Nanobody variants against a bacterial DUF1573 domain-containing protein

The target was a DUF1573 domain-containing protein from bacteria: MRNALIACALIIGLQTGPEMQLVPPKLELHADSAGFAQGRVKVLNRGGEPLQLRKVVPSCKCAAATVLTNPIYPLEVGEILVHINTRDWRDSISTVELEIESNAAPTRYVVTVHRRR

The starting nanobody, numbered sequentially along its chain, was: QVQLVESGGGLVQAGDSLTLSCAASGRTSSIFAMGWFRQHPGKEREFVASINLRKGSAYYADSVKGRFTISRDDVKNMVYLQMNSLKPEDTAVYYCAAAARSWRGGTLVIDLYWGQGTQVTVSS

A model of the two together, with the target as the first chain:
């Protein structure tokens, strides 16, 4: 009885809603000679409802993200453009996390940036 | 396991219509969304249309909206793409895709399946 109720709740919760899959699962970037890095993240909607990206919140002021595709329809692939300024960084490698807020479950995404010295 | 087979591609002239079909077999009761994608020579695969099989809601890329219609036949496990007012830029290999649910060890997993593609060529 308990397992059947849990299974029903899981099926209802995942049956038709949006589901985000990020490709690549984490991003590796290399800063250019001026200290800037840029990259793109593909966002696959594996769900049955349109995925609405509301906000992408970087873990530091050094990063910005631009949603290039919104909404992302079922089975469609969208893109997020990521810009990172490493000029004030002391380390030659560091990470930035992006919190991707949407009508799906919140998702954290890791970007690792390598600086040339 | 889900298998998808596309059919209905061919060579047509600009302004013509064409209907693509996608037959699903295997564990078809687990499919909850199906769609059509296309790949132009030398380009990445792009979204064309999709349908939520539970709600019947259909969605279209802007480039085909008003010209293409996705529909389904749940009894036959078929999804169709009606393509009207075809243009040379619609020339591509068209792929059927499906999202299906399965249970693995009490965990719900979503798998994606692709057909092998059918060529549509629209001459000017």

All structures and effects on binding described here were computed, so they are reasonable guesses rather than measurements.

The first variant carried S50W in CDR2. The original serine lay against target P74 and hydrogen-bonded to its backbone. The mutation was classed as reducing predicted affinity, and the starting design remained the current lead. The variant could not be placed reliably on the target, probably because an indole ring needed far more room than the serine had occupied.

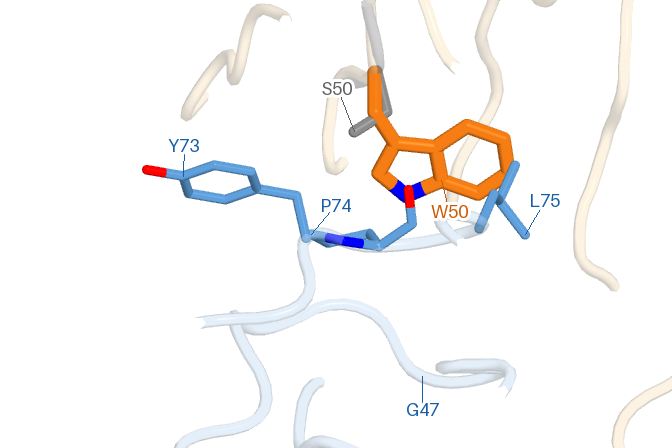
S50W overlaid on the earlier pose near target Y73, P74 and L75, with the old side chain gray, the new one orange and target residues blue. The close-ups each come from a single predicted structure, whose polar contacts are dashed; the description keeps to bonds found in a majority of the models.

A98V changed a CDR3 alanine that only grazed target L75. Predicted binding was on par with that of the current lead, and the mutation was not kept. Valine came no more fully into contact with L75, although binder N52 now leaned on target G48. The extra methyl groups apparently found little to do.

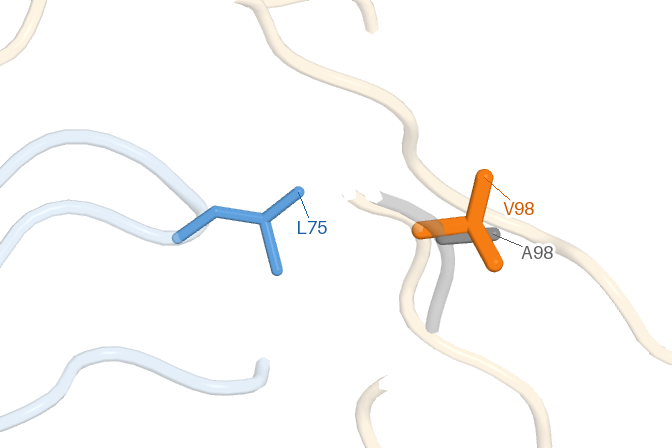
A98V beside target L75.

S50L replaced the serine on target P74 with a leucine. The computed strength of binding shrank, and again no dependable pose emerged. Leucine is smaller than tryptophan, but both add bulk and remove the hydroxyl, so either crowding or the loss of a polar group could have been responsible.

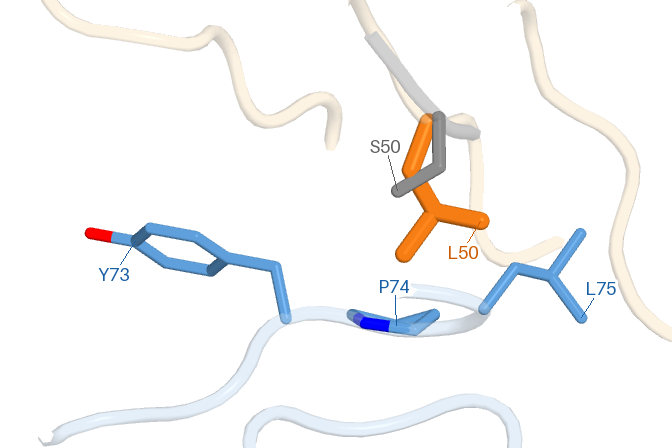
S50L overlaid on the earlier pose near target Y73, P74 and L75.

G35Q put a glutamine at the end of CDR1, where the glycine had made only glancing contact with target L75. The prediction classed it as affinity-reducing, with no credible placement of the nanobody. A long polar side chain was presumably hard to accommodate so close to a hydrophobic leucine.

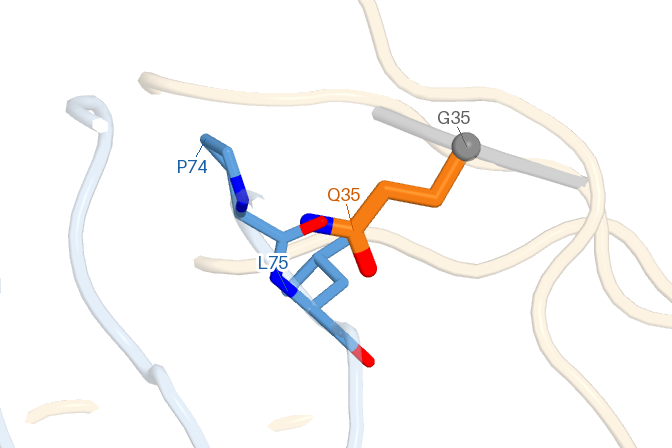
G35Q overlaid on the earlier pose near target P74 and L75.

A33V altered a CDR1 alanine that just brushed target G47, G48 and L75. This variant was predicted to bind far more strongly, and it became the current lead. Valine packed properly against L75, suggesting that a small branched side chain filled hydrophobic space that alanine had left open.

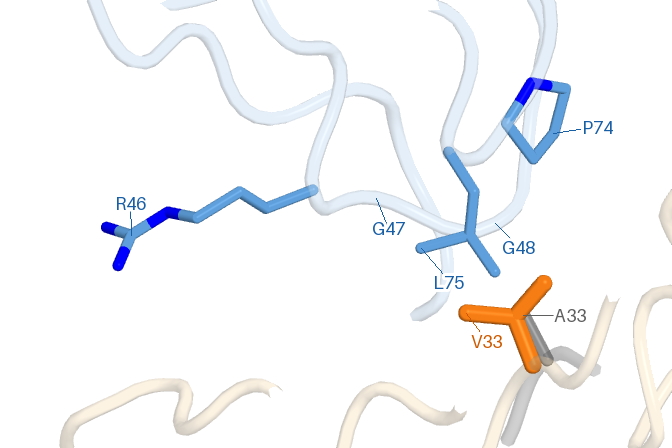
A33V among target R46, G47, G48, P74 and L75.

The next variant combined S50D and N52Y in CDR2 with L112F in CDR3. In the current lead, S50 still bonded to the backbone of target P74, N52 packed and hydrogen-bonded with target T16 and G48, and L112 rested on target R46. Predicted binding fell sharply, and no reliable pose was found. The blame could not be divided, though aspartate brought a charge to an apparently tight site and tyrosine removed a compact hydrogen-bonding amide.

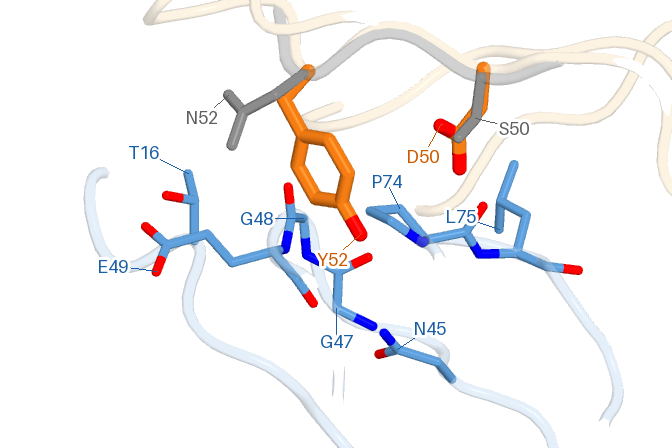
N52Y and S50D overlaid on the earlier pose near target T16, G48, E49 and P74.

F32R and V33I in CDR1 came together with R101T in CDR3. F32 had covered target T16, G47 and G48, V33 had sat on target L75, and R101 had hydrogen-bonded to the backbone of target Q15. The set was classed as strongly reducing predicted affinity, and its binding mode was uncertain. Glycines expose flat backbone that suits an aromatic ring, so losing F32 was a plausible cause, but no mutation was tested alone.

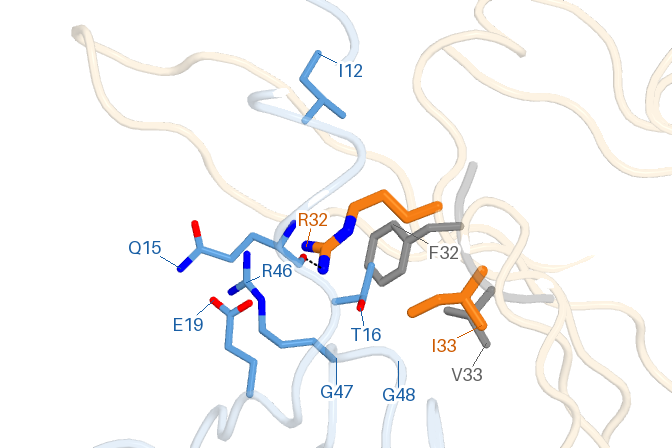
V33I and F32R near target Q15, T16, R46, G47 and G48.

I110V shortened a CDR3 isoleucine that packed against target E19 and R46 and used its own backbone to hydrogen-bond to R46. Modelled binding was stronger than that of the current lead, which this variant replaced. Valine kept only the packing on R46. Elsewhere, binder N52 and S57 gained hydrogen bonds to target E49, and framework F37 gained contact with target E76. The salt bridge from binder E44 to target K42 disappeared, as did the S50 hydrogen bond. The smaller side chain may have let the nanobody settle a little differently.

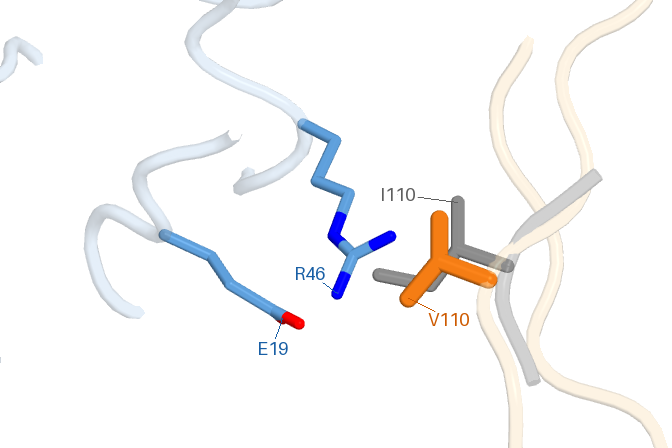
I110V beside target E19 and R46.

S57N exchanged the CDR2 serine that now hydrogen-bonded to target E49 for an asparagine. The predicted strength of binding persisted, and serine was retained. Asparagine hardly reached E49, so this particular bond seemed dispensable, perhaps because other CDR2 residues also held the glutamate.

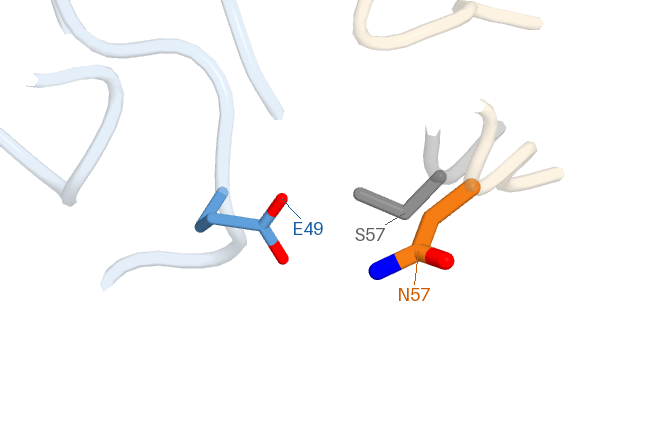
S57N beside target E49.

Y59F removed the hydroxyl from a CDR2 tyrosine that hydrogen-bonded to target E49 and packed on E49, P50 and Y73. The mutation was classed as strongly affinity-reducing in the prediction. Phenylalanine still lay on target P50 and Y73 and also touched P74, but it had let go of E49, while binder F32 and N52 lost their packing on target T16. The E44 salt bridge and S50 hydrogen bond returned without rescuing it. The hydroxyl probably anchored CDR2 to E49 in a way that S57 did not.

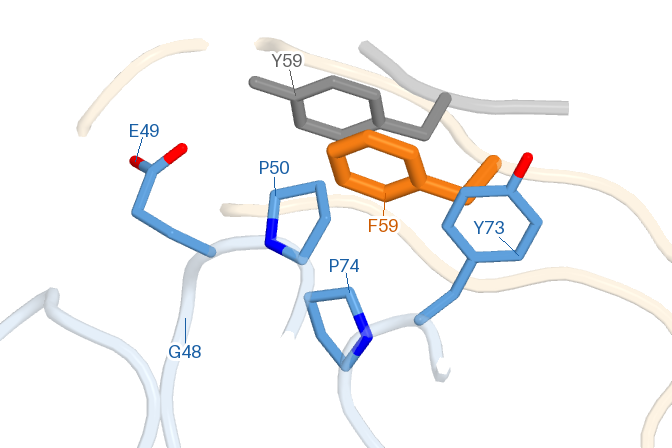
Y59F among target E49, P50, Y73 and P74.

F32R was then combined with A99L and L112F in CDR3. F32 had packed on target T16 and G47, A99 had skimmed target R46 and L75, and L112 had rested on target L44. Predicted binding was far weaker than that of the current lead. The nanobody took a different pose, with R32 making no lasting contact, L99 on target Y73 and E76, and F112 on target P74 and L75. Extra CDR3 bulk, the missing ring at 32, or both may have dislodged it.

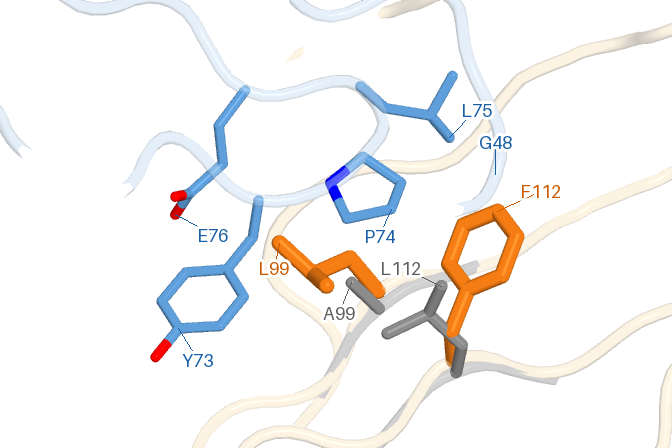
L112F and A99L near target Y73, P74, L75 and E76, with the old binder overlaid on the new pose.

L112Y, on its own, replaced the leucine resting on target L44. The computed strength of binding dropped steeply. Tyrosine reached both L44 and L75 on the target, and binder K55 gained a salt bridge to target E49. However, binder N52 and S57 lost their hydrogen bonds to E49, and S50 came off target P74. A ring at 112 seemed to disturb the seating of CDR2, consistent with the poor showing of both variants containing L112F.

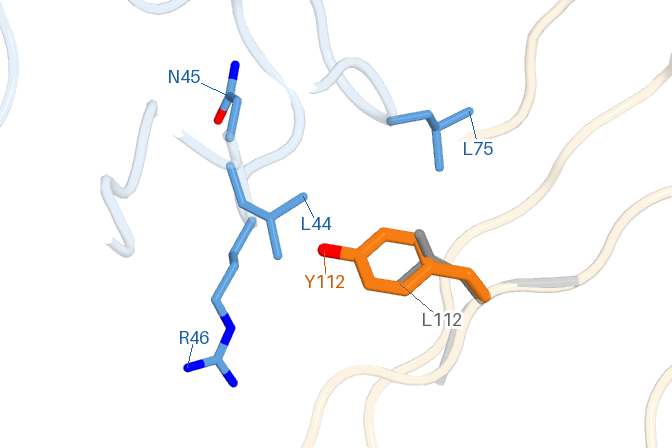
L112Y near target L44, R46 and L75, with the old binder overlaid on the new pose.

Another variant brought together F32Y, R101P and L112I. F32 had lain on target T16 and G47, R101 had bonded to the backbone of target Q15 and formed a salt bridge with E19, and L112 had touched target L44. The combination was classed as enhancing predicted affinity and became the current lead.

Y32 packed on target L14, Q15 and G47 and hydrogen-bonded to the backbone of R46. P101 met I11 on the target helix, and I112 spanned the strand residues L44 and L75. Binder N52 and R54 moved their contacts from target T16 to Q15. Keeping a ring at 32 while adding a hydroxyl, and offering compact nonpolar side chains to nonpolar target residues, both made chemical sense, but no single mutation could be credited.

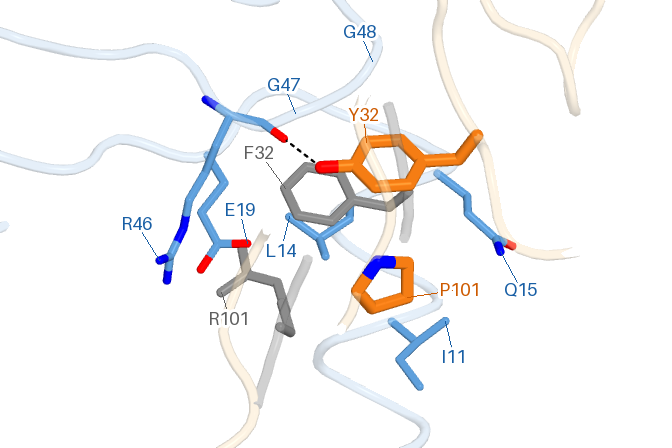
F32Y and R101P near target I11, L14, Q15, E19, R46 and G47.

V33L was tried with K55R in CDR2 and A98Y in CDR3. V33 had packed on target G48 and L75, K55 had lain along target T16 and E49, and A98 had only grazed L75. The variant was predicted to bind more weakly than the current lead. Its pose shifted, with L33 on target P74 and L75, R55 in a salt bridge with E49, and Y98 still scarcely touching L75. Binder Y32 lost its packing on target Q15 and G47, possibly because the longer leucine next door displaced CDR1.

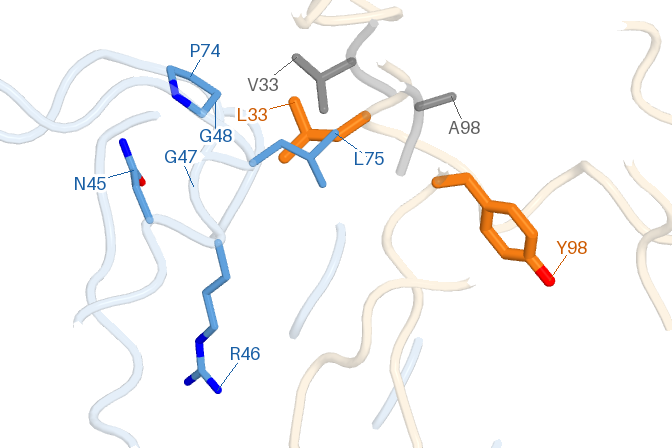
V33L and A98Y near target G47, G48, P74 and L75.

V33L and K55R were also combined with G106Q, at a CDR3 glycine that had no stable contact with the target. The expected strength of binding shrank greatly, and the current lead stood. Q106 found no partner, L33 again traded target G48 for P74, and R55 again paired with target E49. Binder Y32 lost its packing on target G47, as did Y59 on E49 and F37 on E76. The shared pair of mutations was the likely problem, although the contacts did not clearly explain why this variant fared worse than the previous one.

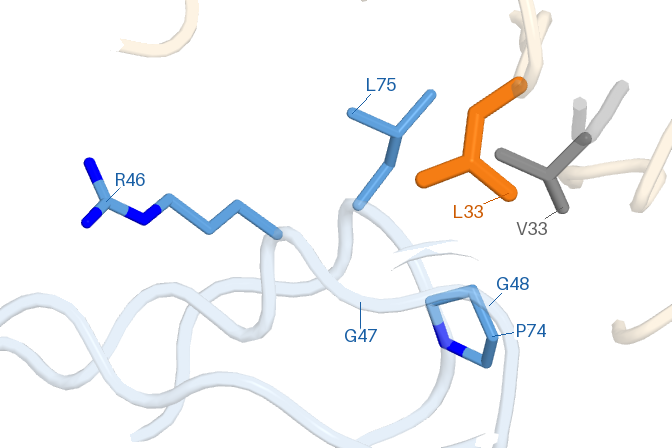
V33L among target G47, G48, P74 and L75.

Y32N, N52K and Y59S were introduced together. Y32 had linked target L14 and Q15 to R46 and G47, N52 had hydrogen-bonded to target E49 and the backbones of Q15 and G48, and Y59 had engaged target E49, P50 and Y73. The set was classed as strongly reducing predicted affinity, with no trustworthy pose. Losing the rings and the amide at once probably removed too much of the interface for a lysine near E49 to compensate.

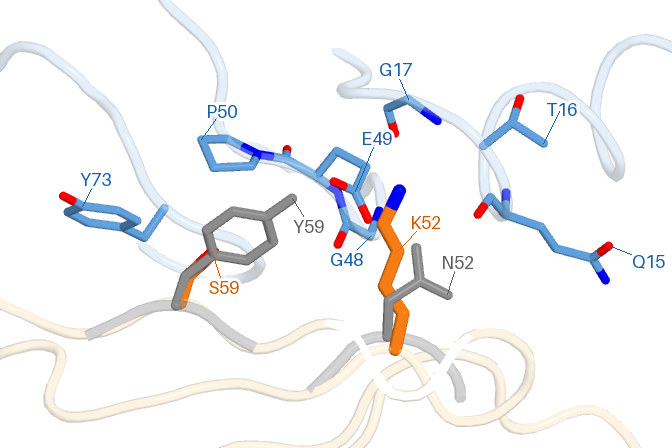
N52K and Y59S overlaid on the earlier pose near target Q15, G48, E49, P50 and Y73.

The best design overall carried F32Y, A33V, R101P, I110V and L112I. It had a confidently modelled interface and was predicted to bind far better than the starting nanobody. Its sequence was: QVQLVESGGGLVQAGDSLTLSCAASGRTSSIYVMGWFRQHPGKEREFVASINLRKGSAYYADSVKGRFTISRDDVKNMVYLQMNSLKPEDTAVYYCAAAAPSWRGGTLVVDIYWGQGTQVTVSS

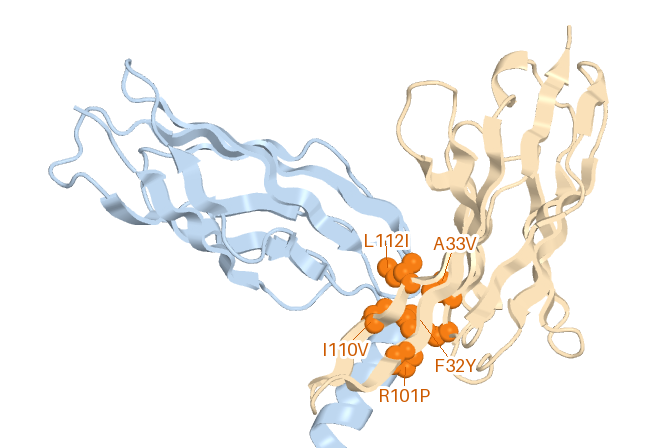
The final complex, with the target pale blue, the binder pale orange and side chains that differ from the start as orange spheres.

For this target, the predictions favored compact hydrophobic side chains around L44, R46 and L75. On the binder, that meant valine at 33, the clearest single gain, with valine at 110, leucine or isoleucine at 112, and alanine retained at 99. Framework F37 and F47 covered target Y73, L75 and E76. Along the target helix, the best design placed P101, W103, L108 and V110 against the nonpolar A7, L10, I11 and L14.

The target loop from R46 to P50 appeared to want aromatic rings and well-placed hydrogen bonds. The predictions favored phenylalanine or tyrosine at binder 32, asparagine at 52, and above all tyrosine at 59, with its hydroxyl on target E49. Binder 57 and 98 tolerated modest changes without benefit.

The predictions disfavored replacing the small residues S50 and G35 with larger ones, and putting an aromatic ring at 112. Variants that removed the ring at 32 or went beyond valine at 33 also fared poorly, though always alongside other mutations. Salt bridges were a poor guide to predicted affinity, since several weaker variants gained one and the best design did without them.